# Designing a minibinder against GDP-fucose protein O-fucosyltransferase

The target is GDP-fucose protein O-fucosyltransferase from Eubacteriales, possibly a single domain of it.

Target sequence: MTKTKFLLIREIAAGLWHEMHHVLTQLLAAEILQRIPVVYWGEGSLYASSDGSNAFEQFFLPVSGCNVHDLAKEEFSFYPKRWNSANILLPNPHPIVDDGHGTDHLAECDADVCVRDTYIDVEKIIPFIPEEHPLYGLNRRDLFYHLIHKYIRLQKEVRALIDAFYDENMKGTAFLAVHIRSSDKIVEVRHLHELNSRYPREIEKVLQANPGIRIFLMTDCIEILEEYKKRYGDLLIHTECRRVPGNGQGVHFQEYPDNRRKGFEIILDTWLAARCDFFIGNGYSNVSAAVSELKNWKNDRIKLLY

Starting binder: MWLDYSDPEGRELLRLLRAAQQALSDWNKSGSAEDQRRFEEAAQAFMDYFMYLESQGYYIELPF

Predicted starting complex, target first:
Amino acid sequence: MTKTKFLLIREIAAGLWHEMHHVLTQLLAAEILQRIPVVYWGEGSLYASSDGSNAFEQFFLPVSGCNVHDLAKEEFSFYPKRWNSANILLPNPHPIVDDGHGTDHLAECDADVCVRDTYIDVEKIIPFIPEEHPLYGLNRRDLFYHLIHKYIRLQKEVRALIDAFYDENMKGTAFLAVHIRSSDKIVEVRHLHELNSRYPREIEKVLQANPGIRIFLMTDCIEILEEYKKRYGDLLIHTECRRVPGNGQGVHFQEYPDNRRKGFEIILDTWLAARCDFFIGNGYSNVSAAVSELKNWKNDRIKLLY
Amino acid sequence: MWLDYSDPEGRELLRLLRAAQQALSDWNKSGSAEDQRRFEEAAQAFMDYFMYLESQGYYIELPF
């Protein structure tokens, strides 16, 4: 009869929501393959724990009843064959090199443990969804929305901190969440300045249509924060997350006393934004994509700028 | 200055990347210590040239 098989989802040394989109994509793969998913973020993660524990579990509950140590069995076969019970906790030493075969495990993989440590666009996995699967036919956003709601559950402490901020600062008032970035990714969005210049017009449309609404600002940029505080005054709130100069290295790569704090600040902003009534974001940003995926937004409540 | 993959520097970086990707594919199939060593050598050659180009003022966007 059916032998128990696993899909081990490893870190890819990326910013939080790039990591999370990797996790969600491979959770879809695990659904297709009927494998038990296990997420392990080890020392190769940008969010690595100082005590060597699974960094994913600093923020989220396990996605299944199994952990990486349940998979470290000499009798298990592994795919790809470079993996084995002795090296299962080791990071990918060259995370930017992949072998270009990111879907091979979907076609023919009989190993007990399949290991995924390289990113692949979910669009490459979608054609493998069987017609009878509940996720068949969903677009990217709805697919990630369902995967998040099925598998991604905040640790109780993390939930409590988000709820505390909301209760103290946001409860009882309508909010427009705005995500504007200026980071080390400016080379990936060639027209970032022009894109950012369109935000005030879109914000004013929402403010005019919704008297009394306030602004929850998410930005990694000191200069943008100061500009928006001047423009909107008491309408605007934000968290106390670390920010960098607009021409500096992005927050994902900044030295933190505690990597847990680095990841928590992103989670706090993302989940708070999803609790807002409207959202305006950067369509090229994984953080903005995450906000769009965390809640089933009505079309007139969300706008991603391109 | 942005790295152009049609120029000699860009073509060489791509060649090194493809060699590292092939070596990784070989190691993924065999699991052998020999293929691991070949991959580590190819990956290092790629990274050395990548770093050299950055030291020369190139901005590099990898094509995968």

All structures and outcomes here are computed predictions, not experimental measurements.

## Trial 1: Phe39Tyr and Glu61Phe

The binder receives tyrosine in place of Phe39, which rests on target His94 from helix 2, and phenylalanine in place of Glu61, a loop residue grazing target Val187. The pair ranks worse than the starting design, which remains the baseline.

Tyr39 moves to target Pro95 and hydrogen-bonds to the Ile96 backbone, while Phe61 meets target Ile186. Binder Trp2 and Ala43 lose their contacts, so the gains may merely displace a better fit.

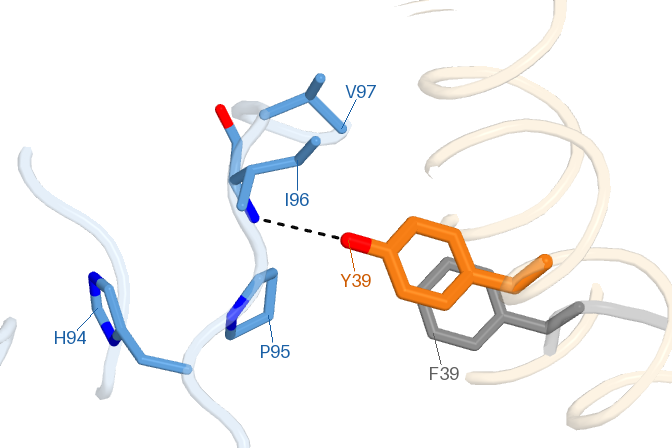
Tyrosine in place of Phe39 near target His94 to Val97, with the old side chain gray, the new one orange and target residues blue. Each close-up shows one of several predicted models, with close polar atoms joined by dashes; the text goes by what most predictions agree on, which may be fewer bonds.

## Trial 2: Asn28His and Met47Gln

Next come histidine in place of Asn28 and glutamine in place of Met47. From helix 1, Asn28 touches target Pro80, pairs backbones with Lys81 and hydrogen-bonds to Arg82 and Asp99. Met47, in helix 2, covers target Ile96.

Predicted binding is far weaker, and the binder cannot be placed reliably. Disturbing either the polar network or the hydrophobic contact could be responsible.

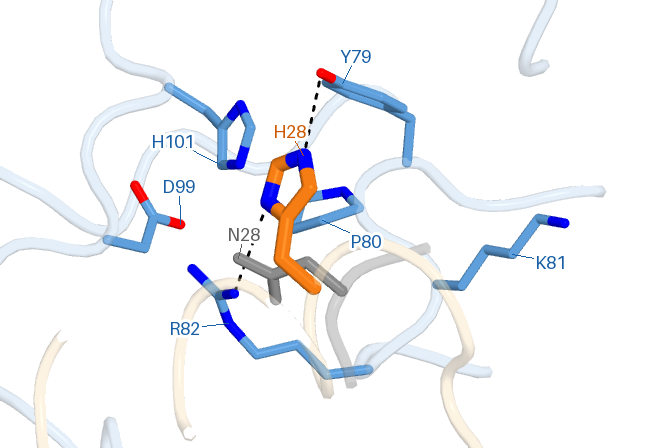
Histidine in place of Asn28, with target Pro80, Lys81, Arg82 and Asp99.

## Trial 3: Gln21Met and Phe46Ile

This trial puts methionine in place of Gln21, which hydrogen-bonds to the backbone of target Asp98, and isoleucine in place of Phe46, which lies against target Ile96 and Val97. The result ranks much worse.

Met21 touches Val97 and Asp98 but cannot replace the hydrogen bond, and the smaller Ile46 hardly reaches Val97. Both losses plausibly matter.

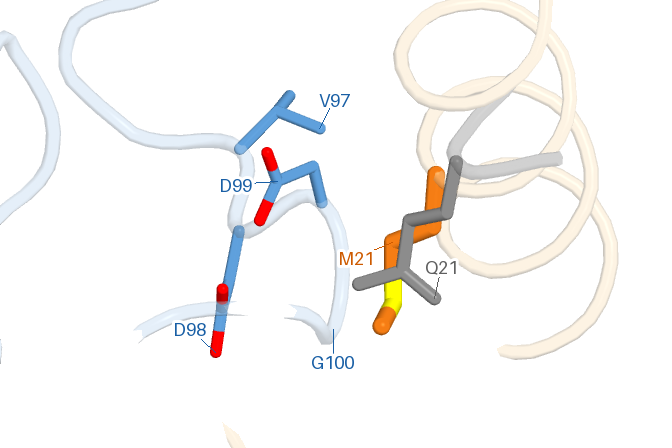
Methionine in place of Gln21, beside target Val97 to Gly100.

## Trial 4: Gln21Asp and Leu24Arg

With aspartate in place of Gln21, that same bonding residue changes, and arginine in place of Leu24 alters a helix 1 side chain nestled among target Arg82, Val97, Asp98 and Asp99. The combination is computed to be highly unfavorable.

No dependable pose emerges. Asp21 may be repelled by the target's aspartates, though this trial cannot separate the mutations.

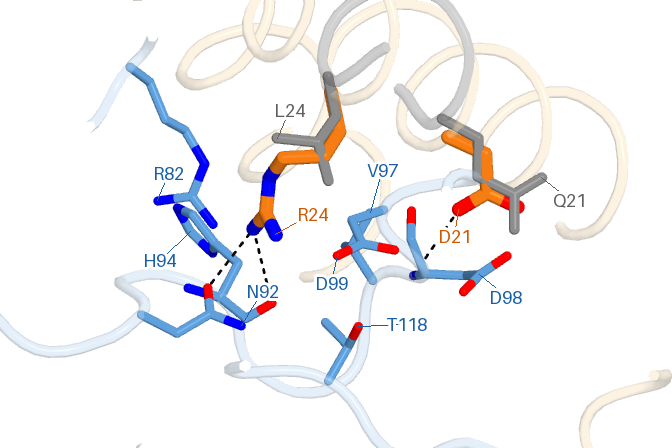
Arginine in place of Leu24 and aspartate in place of Gln21, with target Arg82, Val97, Asp98 and Asp99.

## Trial 5: Ser30Asn

The only mutation is asparagine in place of Ser30, a helix 1 residue that brushes target Lys81. It ranks worse.

Asn30 is equally peripheral, and binder Trp27 gains a contact with target Pro93. These contacts do not explain the decline.

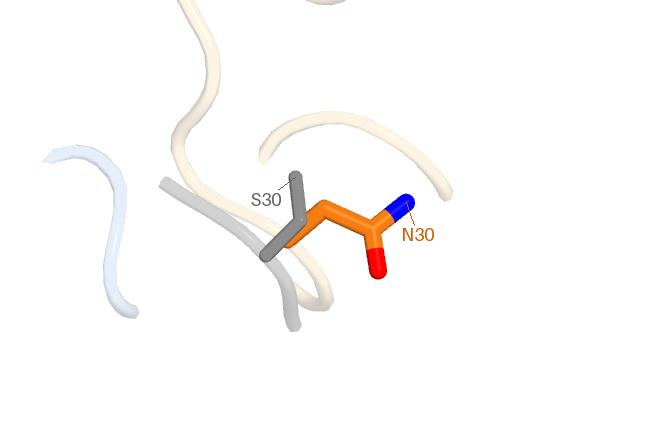
Asparagine in place of Ser30, with no target residue close enough to draw.

## Trial 6: Ser25Asp and Trp27Tyr

Helix 1 takes aspartate in place of Ser25, which skims target Asp99 and His101, and tyrosine in place of Trp27, which leans on target Arg82. Predicted binding is much weaker.

Asp25 holds no lasting contact, while Tyr27 still meets Arg82. An acid near Asp99, a smaller ring against the arginine, or both may be costly.

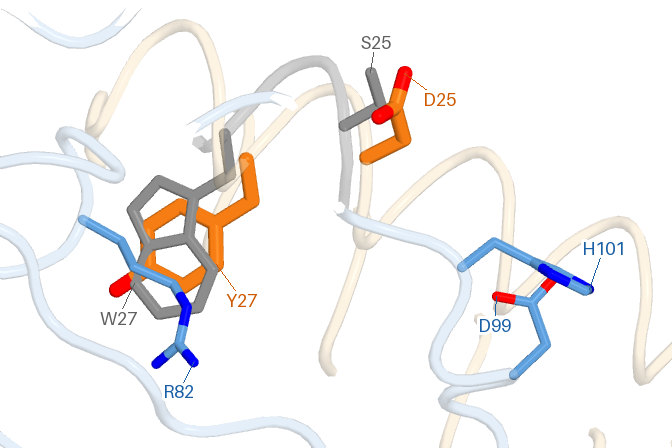
Tyrosine in place of Trp27 and aspartate in place of Ser25, near target Arg82, Asp99 and His101.

## Trial 7: Leu24Tyr and Asn28Gln

Here we have tyrosine in place of Leu24 and glutamine in place of Asn28, neighbors that both contact target Arg82 and Asp99. The design ranks far worse, and its placement is uncertain.

A rigid ring may crowd the first site, or the longer amide may overshoot its partners at the second.

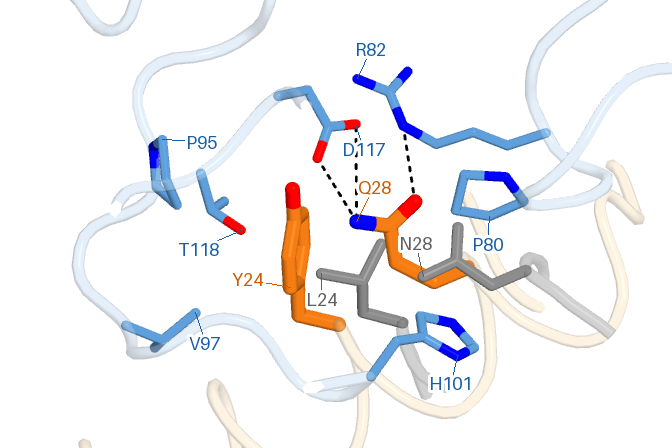
Glutamine in place of Asn28 and tyrosine in place of Leu24, among target Pro80, Arg82, Val97 and Asp117.

## Trial 8: Leu24Pro and Phe64Asn

The mutations are proline in place of Leu24, beside target Arg82 and Val97 to Asp99, and asparagine in place of Phe64, the terminal residue lightly touching target Ile96 and Asp98. This is computed to be very unfavorable.

There is no trustworthy pose. Proline lacks the backbone NH a helix needs, making it the likelier cause, although Asn64 may contribute.

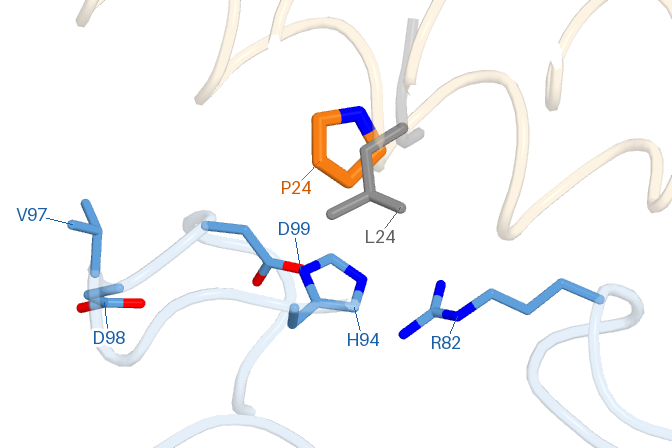
Proline in place of Leu24, with target Arg82, His94 and Val97 to Asp99.

## Trial 9: Leu24Arg and Ala43Gly

Arginine in place of Leu24, again facing target Arg82 and Val97 to Asp99, now accompanies glycine in place of Ala43, whose methyl touches target His94. Predicted binding is stronger, and this becomes the baseline.

Arg24 hydrogen-bonds to target Asn92 and the Val97 backbone, lies along Asp99 and forms a salt bridge with Asp117. That apparently outweighs its closeness to the positive Arg82 and the loss of binder Asn28's bond to that residue. Gly43 scarcely touches His94, but may make room, since binder Trp27, Phe39 and Glu40 now reach target Pro93. The failure in trial 4 could therefore reflect Asp21, the retained Ala43, or both.

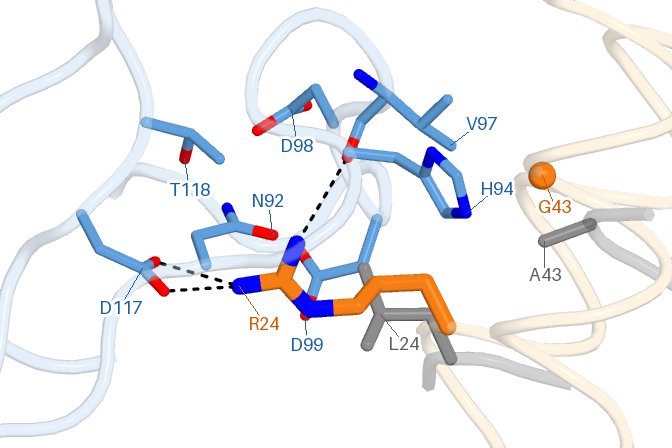
Arginine in place of Leu24 and glycine in place of Ala43, with target Asn92, His94, Val97, Asp99 and Asp117.

## Trial 10: Ser25Phe and Gln44Asp

The binder gets phenylalanine in place of Ser25, at the edge of target Asp99 and His101, and aspartate in place of Gln44, which touches target His94 and bonds to it through its own backbone. The pair ranks better, and both join the baseline.

Phe25 sets its ring against His101. Asp44 keeps the backbone bond and adds a side-chain bond to His94. Binder Arg24 gains bonds to the backbone of target Pro93 and His94, while binder Glu40 lets go of both. Either mutation could drive the gain.

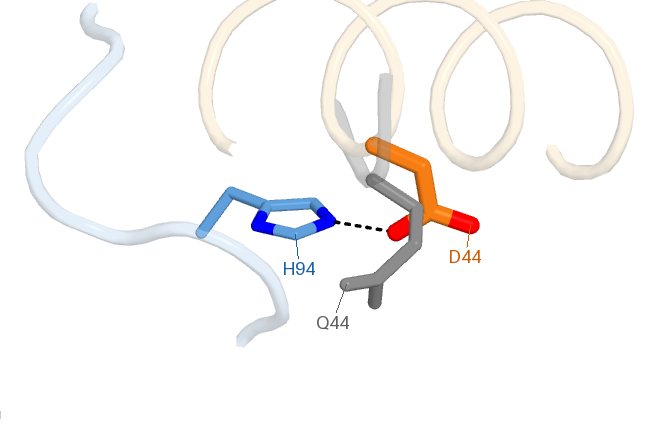
Aspartate in place of Gln44, beside target His94.

## Trial 11: Asn28Glu

This trial tests glutamate in place of Asn28, which still touches target Pro80 and bonds to the Lys81 backbone and Asp99. Predicted binding is far weaker, with no reliable pose.

Glutamate is longer, lacks the amide donor and brings negative charge toward Asp99. Since neutral replacements also fared badly, albeit in pairs, asparagine's shape probably matters too.

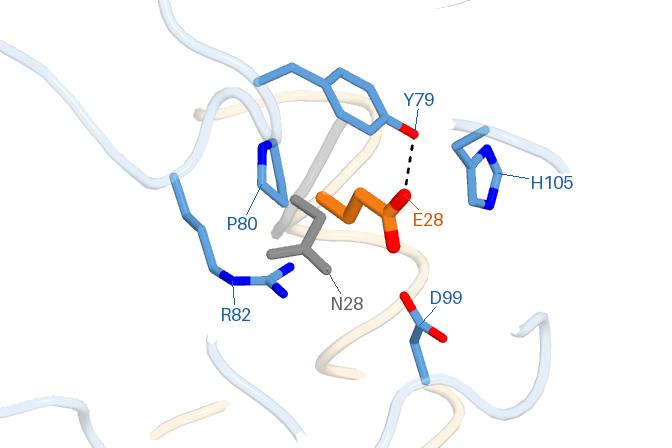
Glutamate in place of Asn28, near target Pro80, Arg82 and Asp99.

## Trial 12: Gly43Thr and Leu62Ile

Now we try threonine in place of Gly43, just touching target His94, and isoleucine in place of Leu62, a loop residue resting on target Ile96. The change is computed to be unfavorable.

Thr43 only grazes target Val97, and Ile62 has no stable contact. Binder Arg24 loses target Asn92, and binder Trp27 and Phe39 leave Pro93, consistent with added bulk pushing the target's loop away.

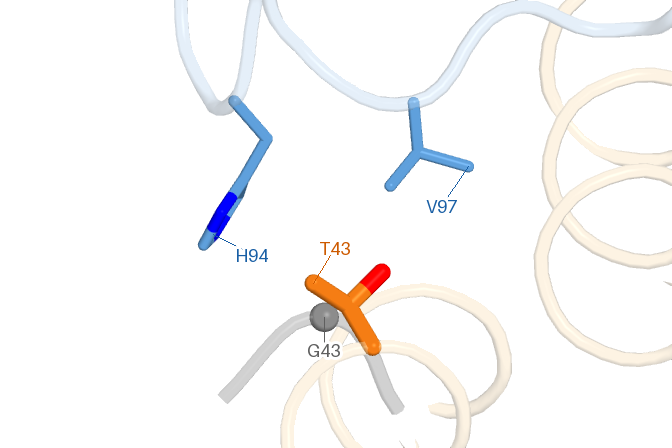
Threonine in place of Gly43, with target His94 and Val97.

## Trial 13: Gly43Gln

With glutamine in place of Gly43, the position next to target His94 changes alone. The design ranks much worse.

Gln43 hydrogen-bonds to the backbone of target Ile96 and Val97, but the binder shifts. Its Arg24 loses bonds to target Asn92 and Pro93, and its Trp27 leaves Pro93. As with threonine, filling this space seems to cost more than it returns.

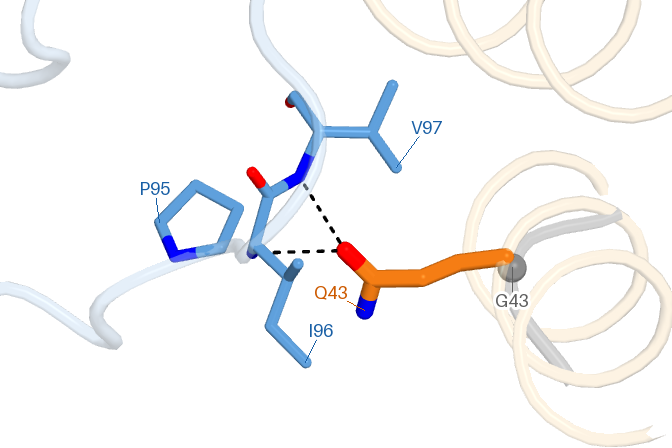
Glutamine in place of Gly43 near target Pro95 to Val97, with the old binder overlaid on the new pose.

## Trial 14: Phe25Asn

Asparagine in place of Phe25 replaces the ring lying against target His101. Predicted binding is weaker.

Asn25 finds no consistent partner. Binder Arg24 gains a salt bridge with target Asp98 but loses its bonds to the His94 and Val97 backbone. This isolated mutation suggests that the ring helps seat helix 1.

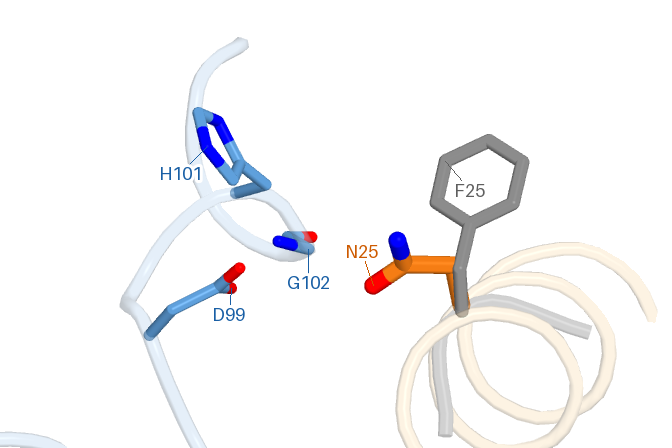
Asparagine in place of Phe25, beside target Asp99, His101 and Gly102.

## Trial 15: Asn28Gln and Glu54Arg

Glutamine in place of Asn28, at target Pro80, Lys81 and Asp99, comes with arginine in place of Glu54, a helix 2 residue salt-bridged to target Lys185. Together they are computed to be strongly unfavorable.

The pose is again unresolved. The longer amide may fit poorly, and the charge reversal could turn attraction to Lys185 into repulsion.

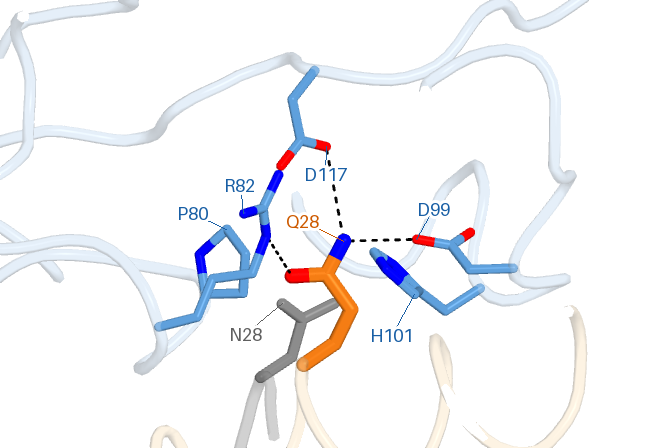
Glutamine in place of Asn28, with target Pro80, Arg82 and Asp99.

## Trial 16: Phe64Met

The binder's terminus takes methionine in place of Phe64, which in this baseline rests against target Ile96. It ranks better and is kept.

Met64 only brushes target Ile96 and Asp98. Elsewhere, binder Asn28 settles against target Arg82, and binder Arg24 is no longer close to that like charge. A flexible terminus may allow better seating, but its own contacts do not explain the gain.

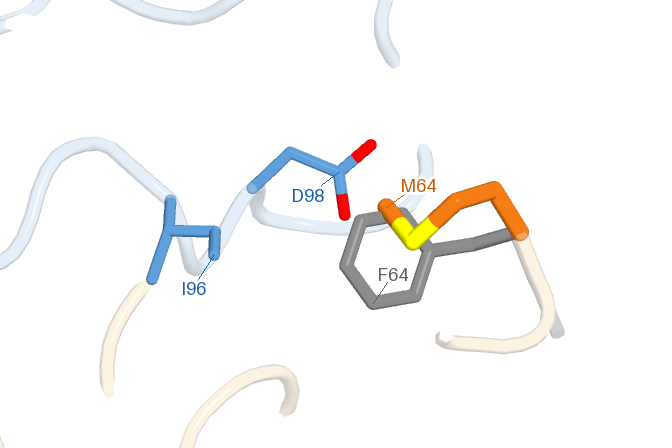
Methionine in place of Phe64, near target Ile96 and Asp98.

## The final design

The design from trial 16 is the best overall, ranking far better than the start with a confidently predicted interface. It carries Arg24, Phe25, Gly43, Asp44 and Met64.

Final binder: MWLDYSDPEGRELLRLLRAAQQARFDWNKSGSAEDQRRFEEAGDAFMDYFMYLESQGYYIELPM

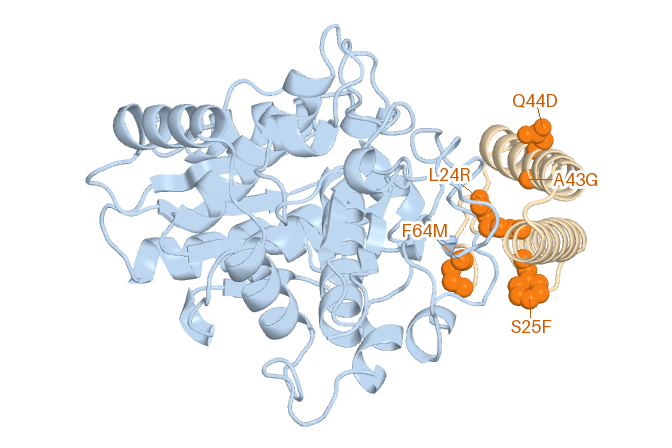
The final complex, with the target pale blue, the binder pale orange and side chains that differ from the start as orange spheres.

## What the target wants

The predictions favor a binder that grips the target's loop from Asn92 to His101 and the neighboring Pro80 to Arg82. On binder helix 1, they favor arginine at 24, bonding to target Asn92 and the loop backbone, and asparagine at 28, bonding to target Asp99. An aromatic ring at 25 covers target His101. Binder Gln21 and Trp27, only ever changed in pairs, keep a bond to target Asp98 and contact with Arg82 and Pro93, respectively.

On helix 2, the preference is for glycine at 43, with aspartate at 44 bonding to target His94. Hydrophobic binder residues Phe39, Phe46, Met47 and Leu62 cover the target between Pro93 and Val97, while binder Trp2 reaches target Val187 and Glu188. Methionine is preferred to phenylalanine at the terminus.

The predictions argue against replacing binder Asn28, adding bulk at 43, putting proline in helix 1 and placing acids near target Asp98 and Asp99, though several of these warnings rest on paired mutations. New contacts appear to help little when they displace the existing hold on the loop.